Engineer: The target is Protein yippee-like, from Bilateria. Its site mixes aromatic and aliphatic side chains with charged ones, so a binder has to cover greasy surface without stranding a charge away from water.

The target sequence is MGRIFLDHIGGTRLFSCANCDTILTNRSELISTRFTGATGRAFLFNKVVNLQYSEVQDRVMLTGRHMVRDVSCKNCSSKLGWIYEFATEDSQRYKEGRVILERALVRESEGFEEHVPSDNS

The starting design, a helical minibinder of 79 residues, is MSPAERREIERMIEELERELREILPGDEDLAMNAENLIFSLDRASRMSPAERRKLRRAVRRIRRMLREYRRRARAAAAQ

This is the structural model for those sequences.
Amino acid sequence: MGRIFLDHIGGTRLFSCANCDTILTNRSELISTRFTGATGRAFLFNKVVNLQYSEVQDRVMLTGRHMVRDVSCKNCSSKLGWIYEFATEDSQRYKEGRVILERALVRESEGFEEHVPSDNS
Amino acid sequence: MSPAERREIERMIEELERELREILPGDEDLAMNAENLIFSLDRASRMSPAERRKLRRAVRRIRRMLREYRRRARAAAAQ
């Protein structure tokens, strides 16, 4: 079996493939700051490395028409989420070129996170 | 955006996340739609009032669709 050539991305708070631990991105690339412990289901990132991409798919959503591709781990081919290629509504265009990774399909370096849950003032 | 609106947005996100949990891995298109709305809600403070109104209508619609999906799934499992 041939060796897969993997890209490097630095940082101190990393996200990796839950199946094979290939490094995908870091916390500084996280665009969506929505993180509520077990209730969040996906992250939106500006830059993710070590992905392979499906063909483009046309999706009609309640927020308008989107074109997306599935993304999977370059090393192990596990599905990880999708990338937004195009959005018709102006309020949705901030996602173009950006990647959704599903929370259950990635592993975070939690040794560096010290907030949430904070339930006091 | 007002503190009251922010609390309302956070509640909508939490409710959608809970309801979405009930349909996975069932309907991939419905789940993607709901997740896309959650990310849109997370950015509601960057939207105009008109855009936020459209977003609220979309949230009401997706929640109805999620409830209908769960009802159909339960009925099918009971056969």

Analyst: Every structure and binding outcome here is computed rather than measured. Each mutant is compared with the template, meaning the best design so far, and mutations are always in the binder. The starting design has no reliably predicted position on the target.

Engineer: Is there any binding benefit from R43Y, in helix 2?

Analyst: None, it's a predicted liability. An aromatic ring replaces a flexible, positive side chain, but neither version docks convincingly, so contacts can't explain the decline. The template stays.

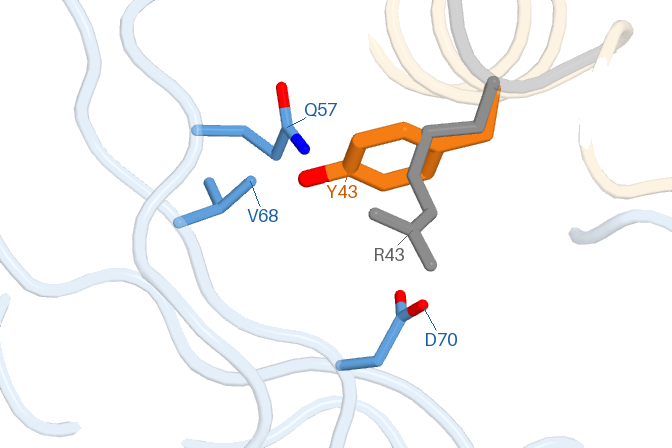
R43Y near target Gln57, Val68 and Asp70, with the old binder laid onto the new pose, the old side chain gray, the new one orange and target residues blue. In every panel, a dashed line is a polar contact in that particular model; the description keeps to bonds found in a majority of the models.

Engineer: Could E35Q, also in helix 2, cost the binder some of its grip?

Analyst: Yes, the predicted grip loosens. Glutamine keeps glutamate's shape and removes its charge. Again neither design has a trustworthy placement to interpret, and the mutation is dropped.

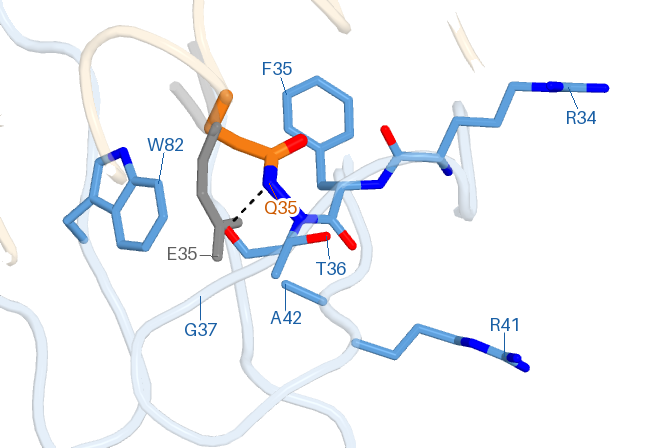
E35Q with target residues including Phe35, Arg41 and Trp82.

Engineer: Is the neighbouring N36D mutant a weaker or stronger partner?

Analyst: Far stronger, by prediction, and it becomes the template. A definite pose appears, in which binder Asp36 rests against target Met61 and Tyr84, hydrogen-bonds to Thr63 and Tyr84, and forms a salt bridge with Lys95. Asparagine is nearly the same size, so the gain probably comes from placing a negative charge beside that lysine and those hydroxyl groups.

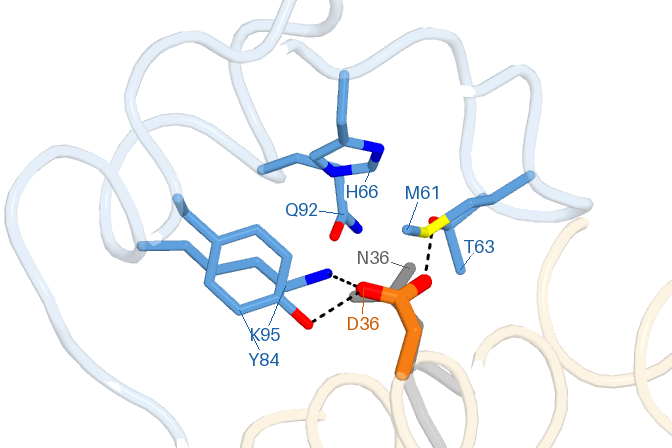
N36D with target Met61, Thr63, Tyr84 and Lys95.

Engineer: Would D36R be preferred over the new template?

Analyst: No, the template is predicted to bind far better. The defined pose vanishes, along with the aspartate's bonds. Arginine would bring a long, positive side chain toward target Lys95, plausibly causing both repulsion and crowding.

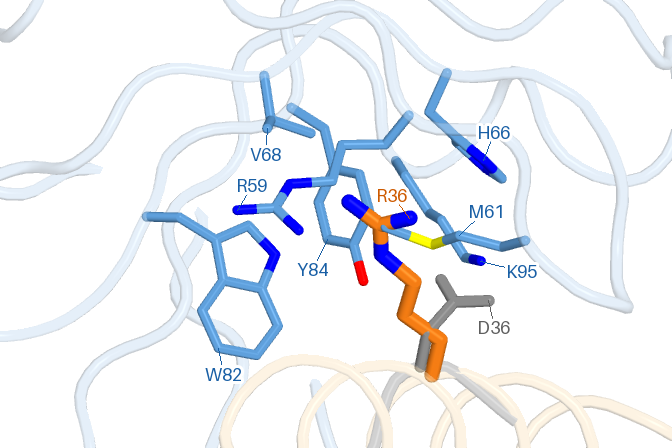
D36R laid onto the earlier pose, near target Met61, Tyr84 and Lys95.

Engineer: Does R21K+E35N+L37K, spanning helices 1 and 2, lose affinity?

Analyst: Yes, much of the predicted affinity is lost, and placement becomes uncertain. In the template, binder Arg21 hydrogen-bonds to the backbone of target Ala38 and Thr39. Binder Glu35 pairs with target Arg41 and lies against Trp82, while binder Leu37 grazes target Thr63. With all three changed together, none can take the blame alone.

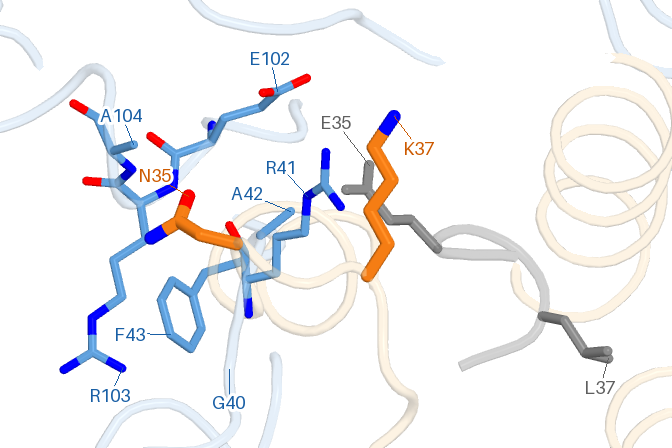
E35N+L37K laid onto the earlier pose, near target Arg41, Glu102 and Arg103.

Engineer: Any binding benefit from E17Y, in helix 1?

Analyst: No predicted benefit, no harm. Binder Glu17 has a salt bridge to target Arg34 and a hydrogen bond to Thr39. Tyrosine instead lies across target Phe35, Thr39, Gly40 and Arg41. Elsewhere helix 2 gains packing, while binder Asp42 loses its hold on target Thr33. Added packing seems to offset lost polar bonds, and Glu17 stays.

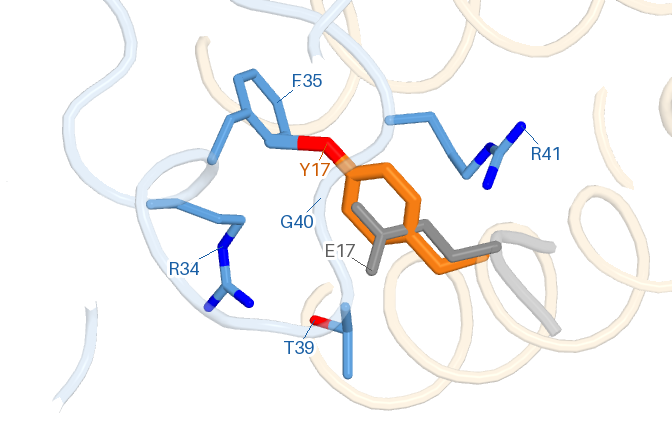
E17Y with target Arg34, Phe35, Thr39 and Arg41.

Engineer: Could S40D, in helix 2, cost some grip?

Analyst: Yes, the modelled grip loosens. Binder Ser40 hydrogen-bonds to target Gln92 and Lys95. Aspartate bonds to Gln92 and Tyr94 and forms a salt bridge with Lys95, which looks attractive, although binder Asp42 loses contacts with target Thr33. Perhaps another carboxylate, one turn from binder Asp36, competes for the same lysine and doesn't repay the cost of shedding water.

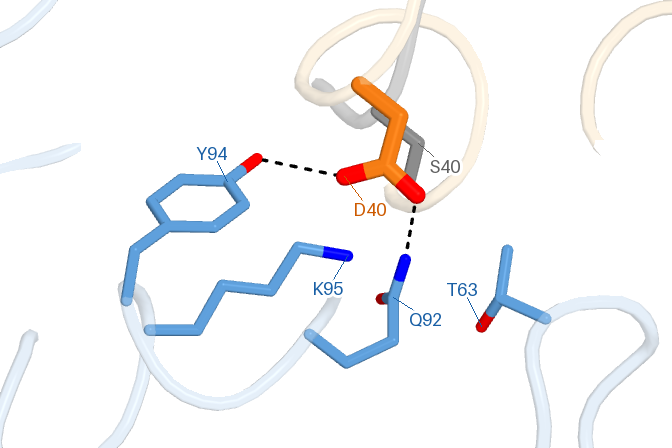
S40D with target Gln92, Tyr94 and Lys95.

Engineer: Is F39I, in the same helix, a weaker or stronger partner?

Analyst: Far weaker, the prediction suggests, with no settled pose. Binder Phe39 nestles among target Ser32, Ala42, Phe43, Leu44 and Ile100, and its backbone hydrogen-bonds to Tyr94. Isoleucine is hydrophobic too, but its shorter, branched shape probably can't fill the space of a flat ring.

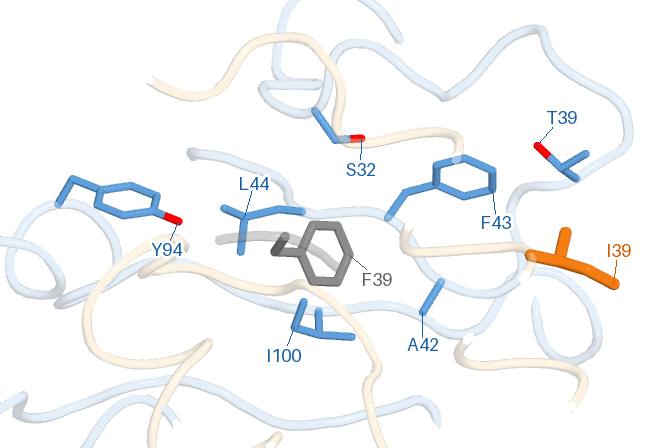
F39I laid onto the earlier pose, near target Ala42, Phe43, Leu44 and Ile100.

Engineer: Would R43Y, now made alongside Asp36, be preferred over the template?

Analyst: Yes, it's predicted to bind better, and it is carried forward. Both side chains lean on target Tyr94, but tyrosine removes a positive charge close to target Arg98, likely relieving repulsion. Binder Phe39 also gains contact with target Tyr84, though some polar bonds elsewhere are lost. The same mutation hurts the starting design, so its value apparently depends on an established pose.

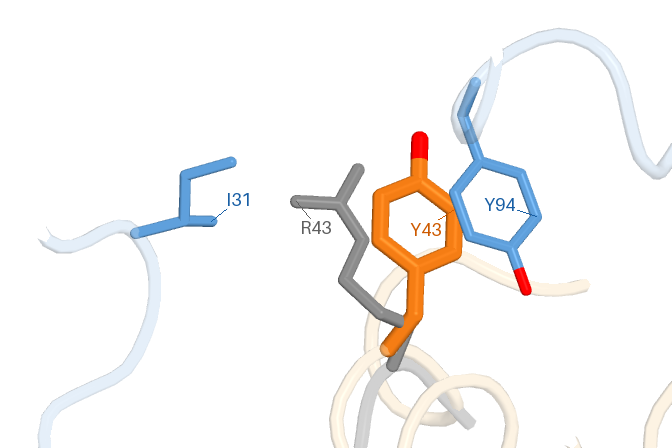
R43Y with target Ile31 and Tyr94.

Engineer: Does E51I, in helix 3, lose affinity?

Analyst: Yes, computed affinity falls sharply. Binder Glu51 touches and hydrogen-bonds to target Ser91, whereas the mutant can't be placed reliably. Isoleucine removes both charge and hydrogen-bonding ability, and either could matter.

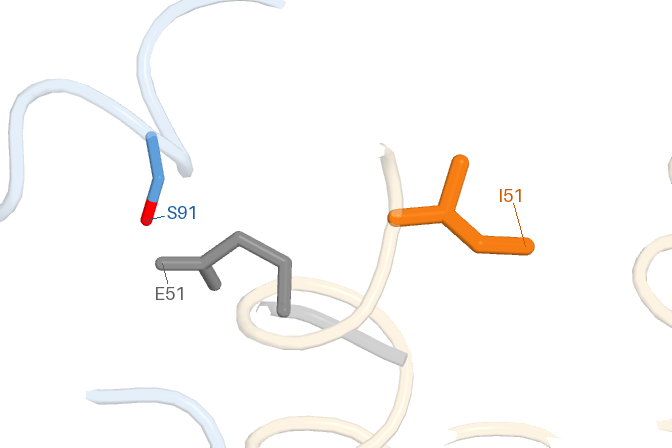
E51I laid onto the earlier pose, beside target Ser91.

Engineer: Any binding benefit from L24Q+D36M+I62W, in a loop, helix 2 and helix 3 respectively?

Analyst: None, it's a large predicted liability. Binder Leu24 rests on target Arg41, while glutamine finds no lasting partner. Binder Met36 fits against target Met61, His66, Tyr84 and Lys95, but lacks aspartate's hydrogen bonds and salt bridge. Binder Trp62 touches target Leu62, as isoleucine does. Losing Asp36 is a plausible cause, though it isn't isolated here.

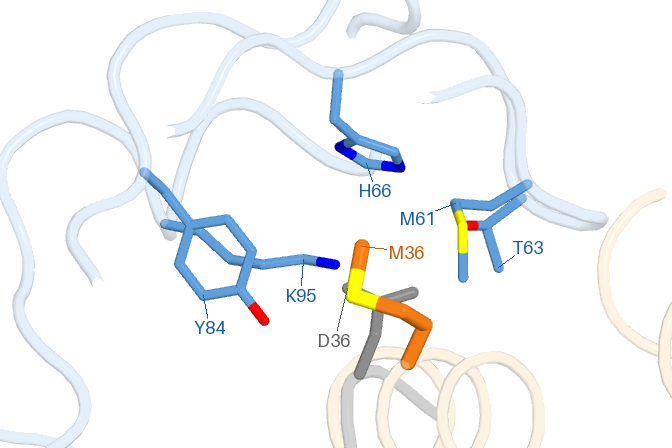
D36M with target Met61, His66, Tyr84 and Lys95.

Engineer: Could D29W+D36W+I62F, across helices 2 and 3, cost some grip?

Analyst: Yes, the predicted grip loosens greatly, and no dependable pose remains. The template's salt bridges from binder Asp29 to target Arg59 and from binder Asp36 to target Lys95 are impossible for tryptophan. The binder residue facing target Leu62 also grows. Lost charge and added bulk may both contribute.

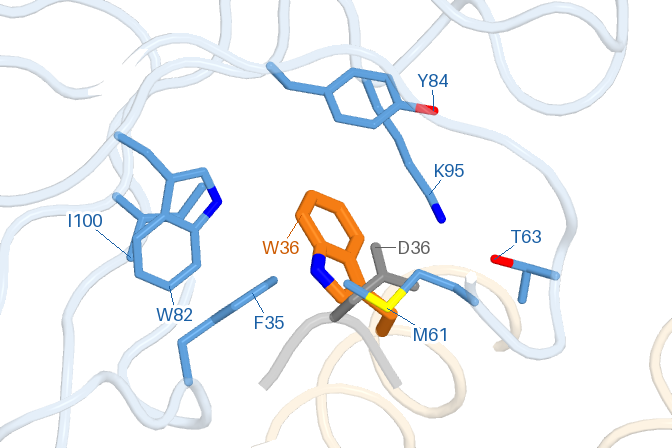
D36W with target Met61, Trp82, Tyr84 and Lys95.

Engineer: Is E51D a weaker or stronger partner?

Analyst: Apparently neither, as modelled, so Glu51 stays. The shorter aspartate still touches target Ser91 without the hydrogen bond, and contacts around binder Phe39 rearrange. That bond therefore looks dispensable, and isoleucine's problem is more likely the loss of charge or polarity.

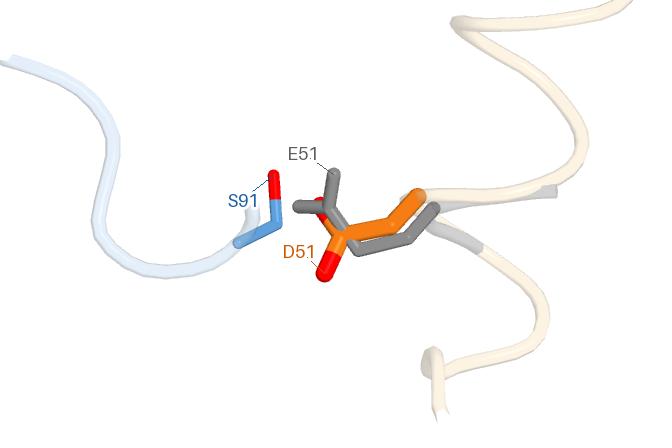
E51D beside target Ser91.

Engineer: Would D29P+A31V+L55R, again in helices 2 and 3, be preferred over the template?

Analyst: No, the template is expected to bind far better, and the mutant's position is unresolved. Proline removes binder Asp29's salt bridge to target Arg59 and may disturb the helix. Binder Ala31 and Leu55 only brush target Arg41 and Thr63 respectively, and larger replacements might fit poorly. These effects can't be separated.

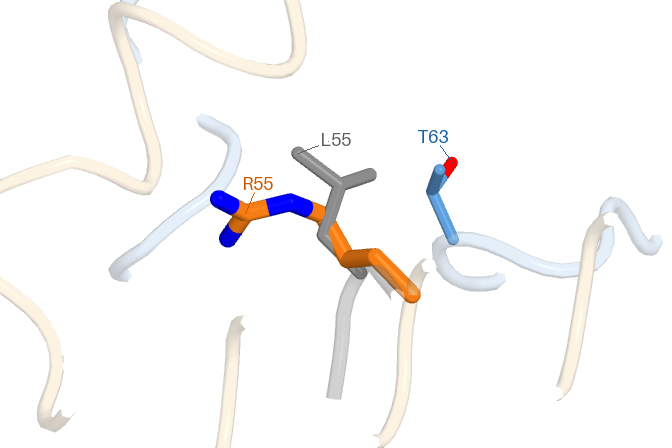
L55R laid onto the earlier pose, beside target Thr63.

Engineer: Does L55H, on its own, lose affinity?

Analyst: No, predicted affinity is preserved, and the template is unchanged. Leucine skims target Thr63, and histidine makes similarly light contact with Thr63 and Gln92. Other contacts come and go. This looks like an edge position with some tolerance for polarity.

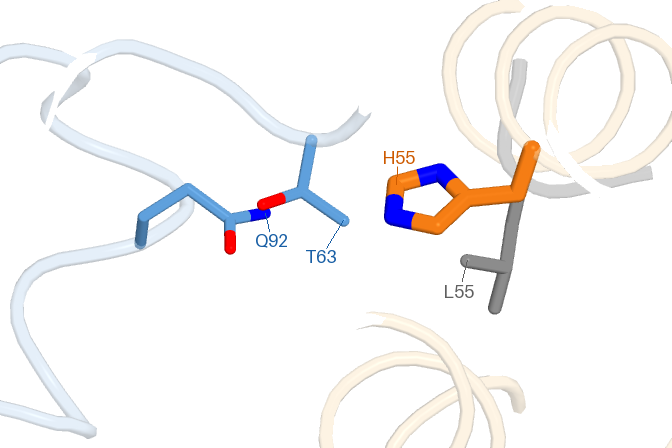
L55H with target Thr63 and Gln92.

Engineer: Any binding benefit from E51L?

Analyst: None, it's a severe liability in the prediction. The pose that holds binder Glu51 against target Ser91 gives way to an uncertain one. Leucine suits helices well, so isoleucine's branching near the backbone is unlikely to be the whole story. Both hydrophobic replacements fare badly while aspartate is tolerated, suggesting a need for a polar, perhaps acidic, residue.

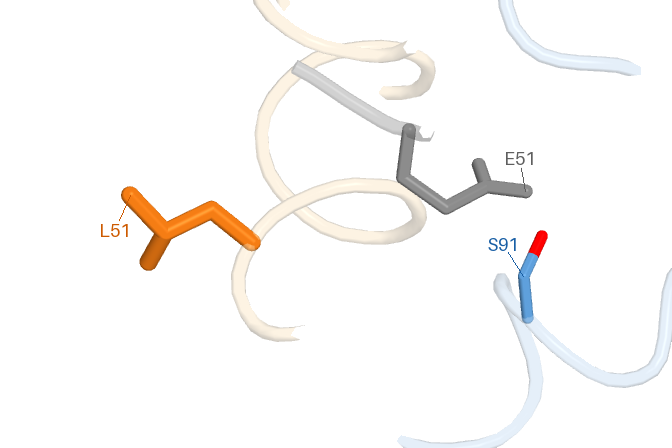
E51L laid onto the earlier pose, beside target Ser91.

Engineer: Could F39W cost some grip?

Analyst: Yes, the computed grip loosens. In this template, binder Phe39 sits among target Leu44, Tyr84, Tyr94, Lys95 and Arg98. Tryptophan keeps those neighbours and adds target Phe35, so the contacts don't explain the loss. Taken with isoleucine, it suggests a pocket matched to phenylalanine's size and shape.

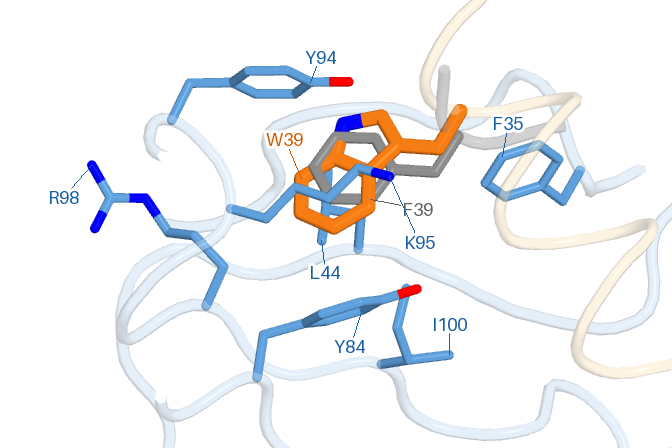
F39W with target Phe35, Leu44, Tyr84 and Tyr94.

Engineer: Is E17Q+E35Q+L66F, with a mutation in each helix, a weaker or stronger partner?

Analyst: Stronger, by prediction, and it becomes the template. Binder Glu35 pairs with target Arg41 but lies close to the negative Glu102. Gln35 gives up that salt bridge, hydrogen-bonds to target Trp82 and Glu102, and touches Ile100. Binder Gln17 trades packing against target Thr39 and Gly40 for a hydrogen bond to Arg34's backbone. Binder position 66 has no consistent target contact either way. Turning repulsion into a hydrogen bond is an appealing explanation, but no mutation is isolated here, and E35Q alone hurts the starting design.

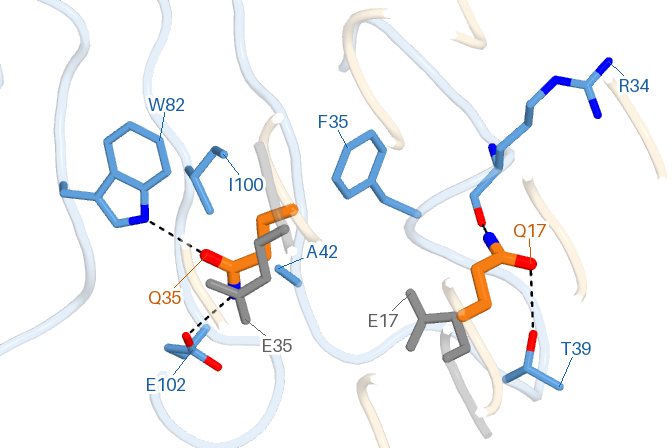
E35Q+E17Q with target Arg34, Trp82, Ile100 and Glu102.

Engineer: Which design comes out best overall?

Analyst: That one, carrying E17Q+E35Q+N36D+R43Y+L66F. It is predicted to bind far better than the start, with a confidently modelled interface.

Its sequence is MSPAERREIERMIEELQRELREILPGDEDLAMNAQDLIFSLDYASRMSPAERRKLRRAVRRIRRMFREYRRRARAAAAQ

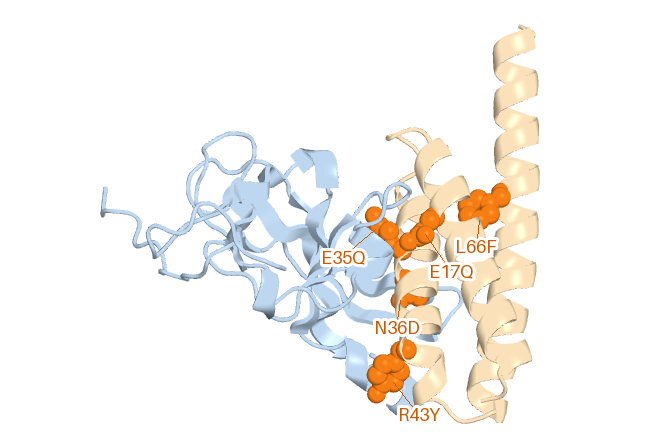
The final complex, with the target pale blue, the binder pale orange and side chains that differ from the start as orange spheres.

Engineer: So what does this target want from a binder?

Analyst: The predictions favor an interface carried by helix 2. Binder position 36 wants aspartate, a short acid that meets target Lys95, Thr63 and Tyr84. Position 39 wants phenylalanine in the pocket by target Leu44. With those in place, tyrosine suits position 43, against target Tyr94 and with no charge to repel Arg98. On helix 3, position 51 accepts either glutamate or aspartate near target Ser91. Glutamines at 17 and 35 with phenylalanine at 66 are favored as a set.

They argue against neutralizing or reversing the charge at binder position 36, adding an acid at 40, resizing the side chain at 39, or making 51 hydrophobic. Extra contacts alone don't assure a predicted gain, since charge and shape have to suit each patch of the target.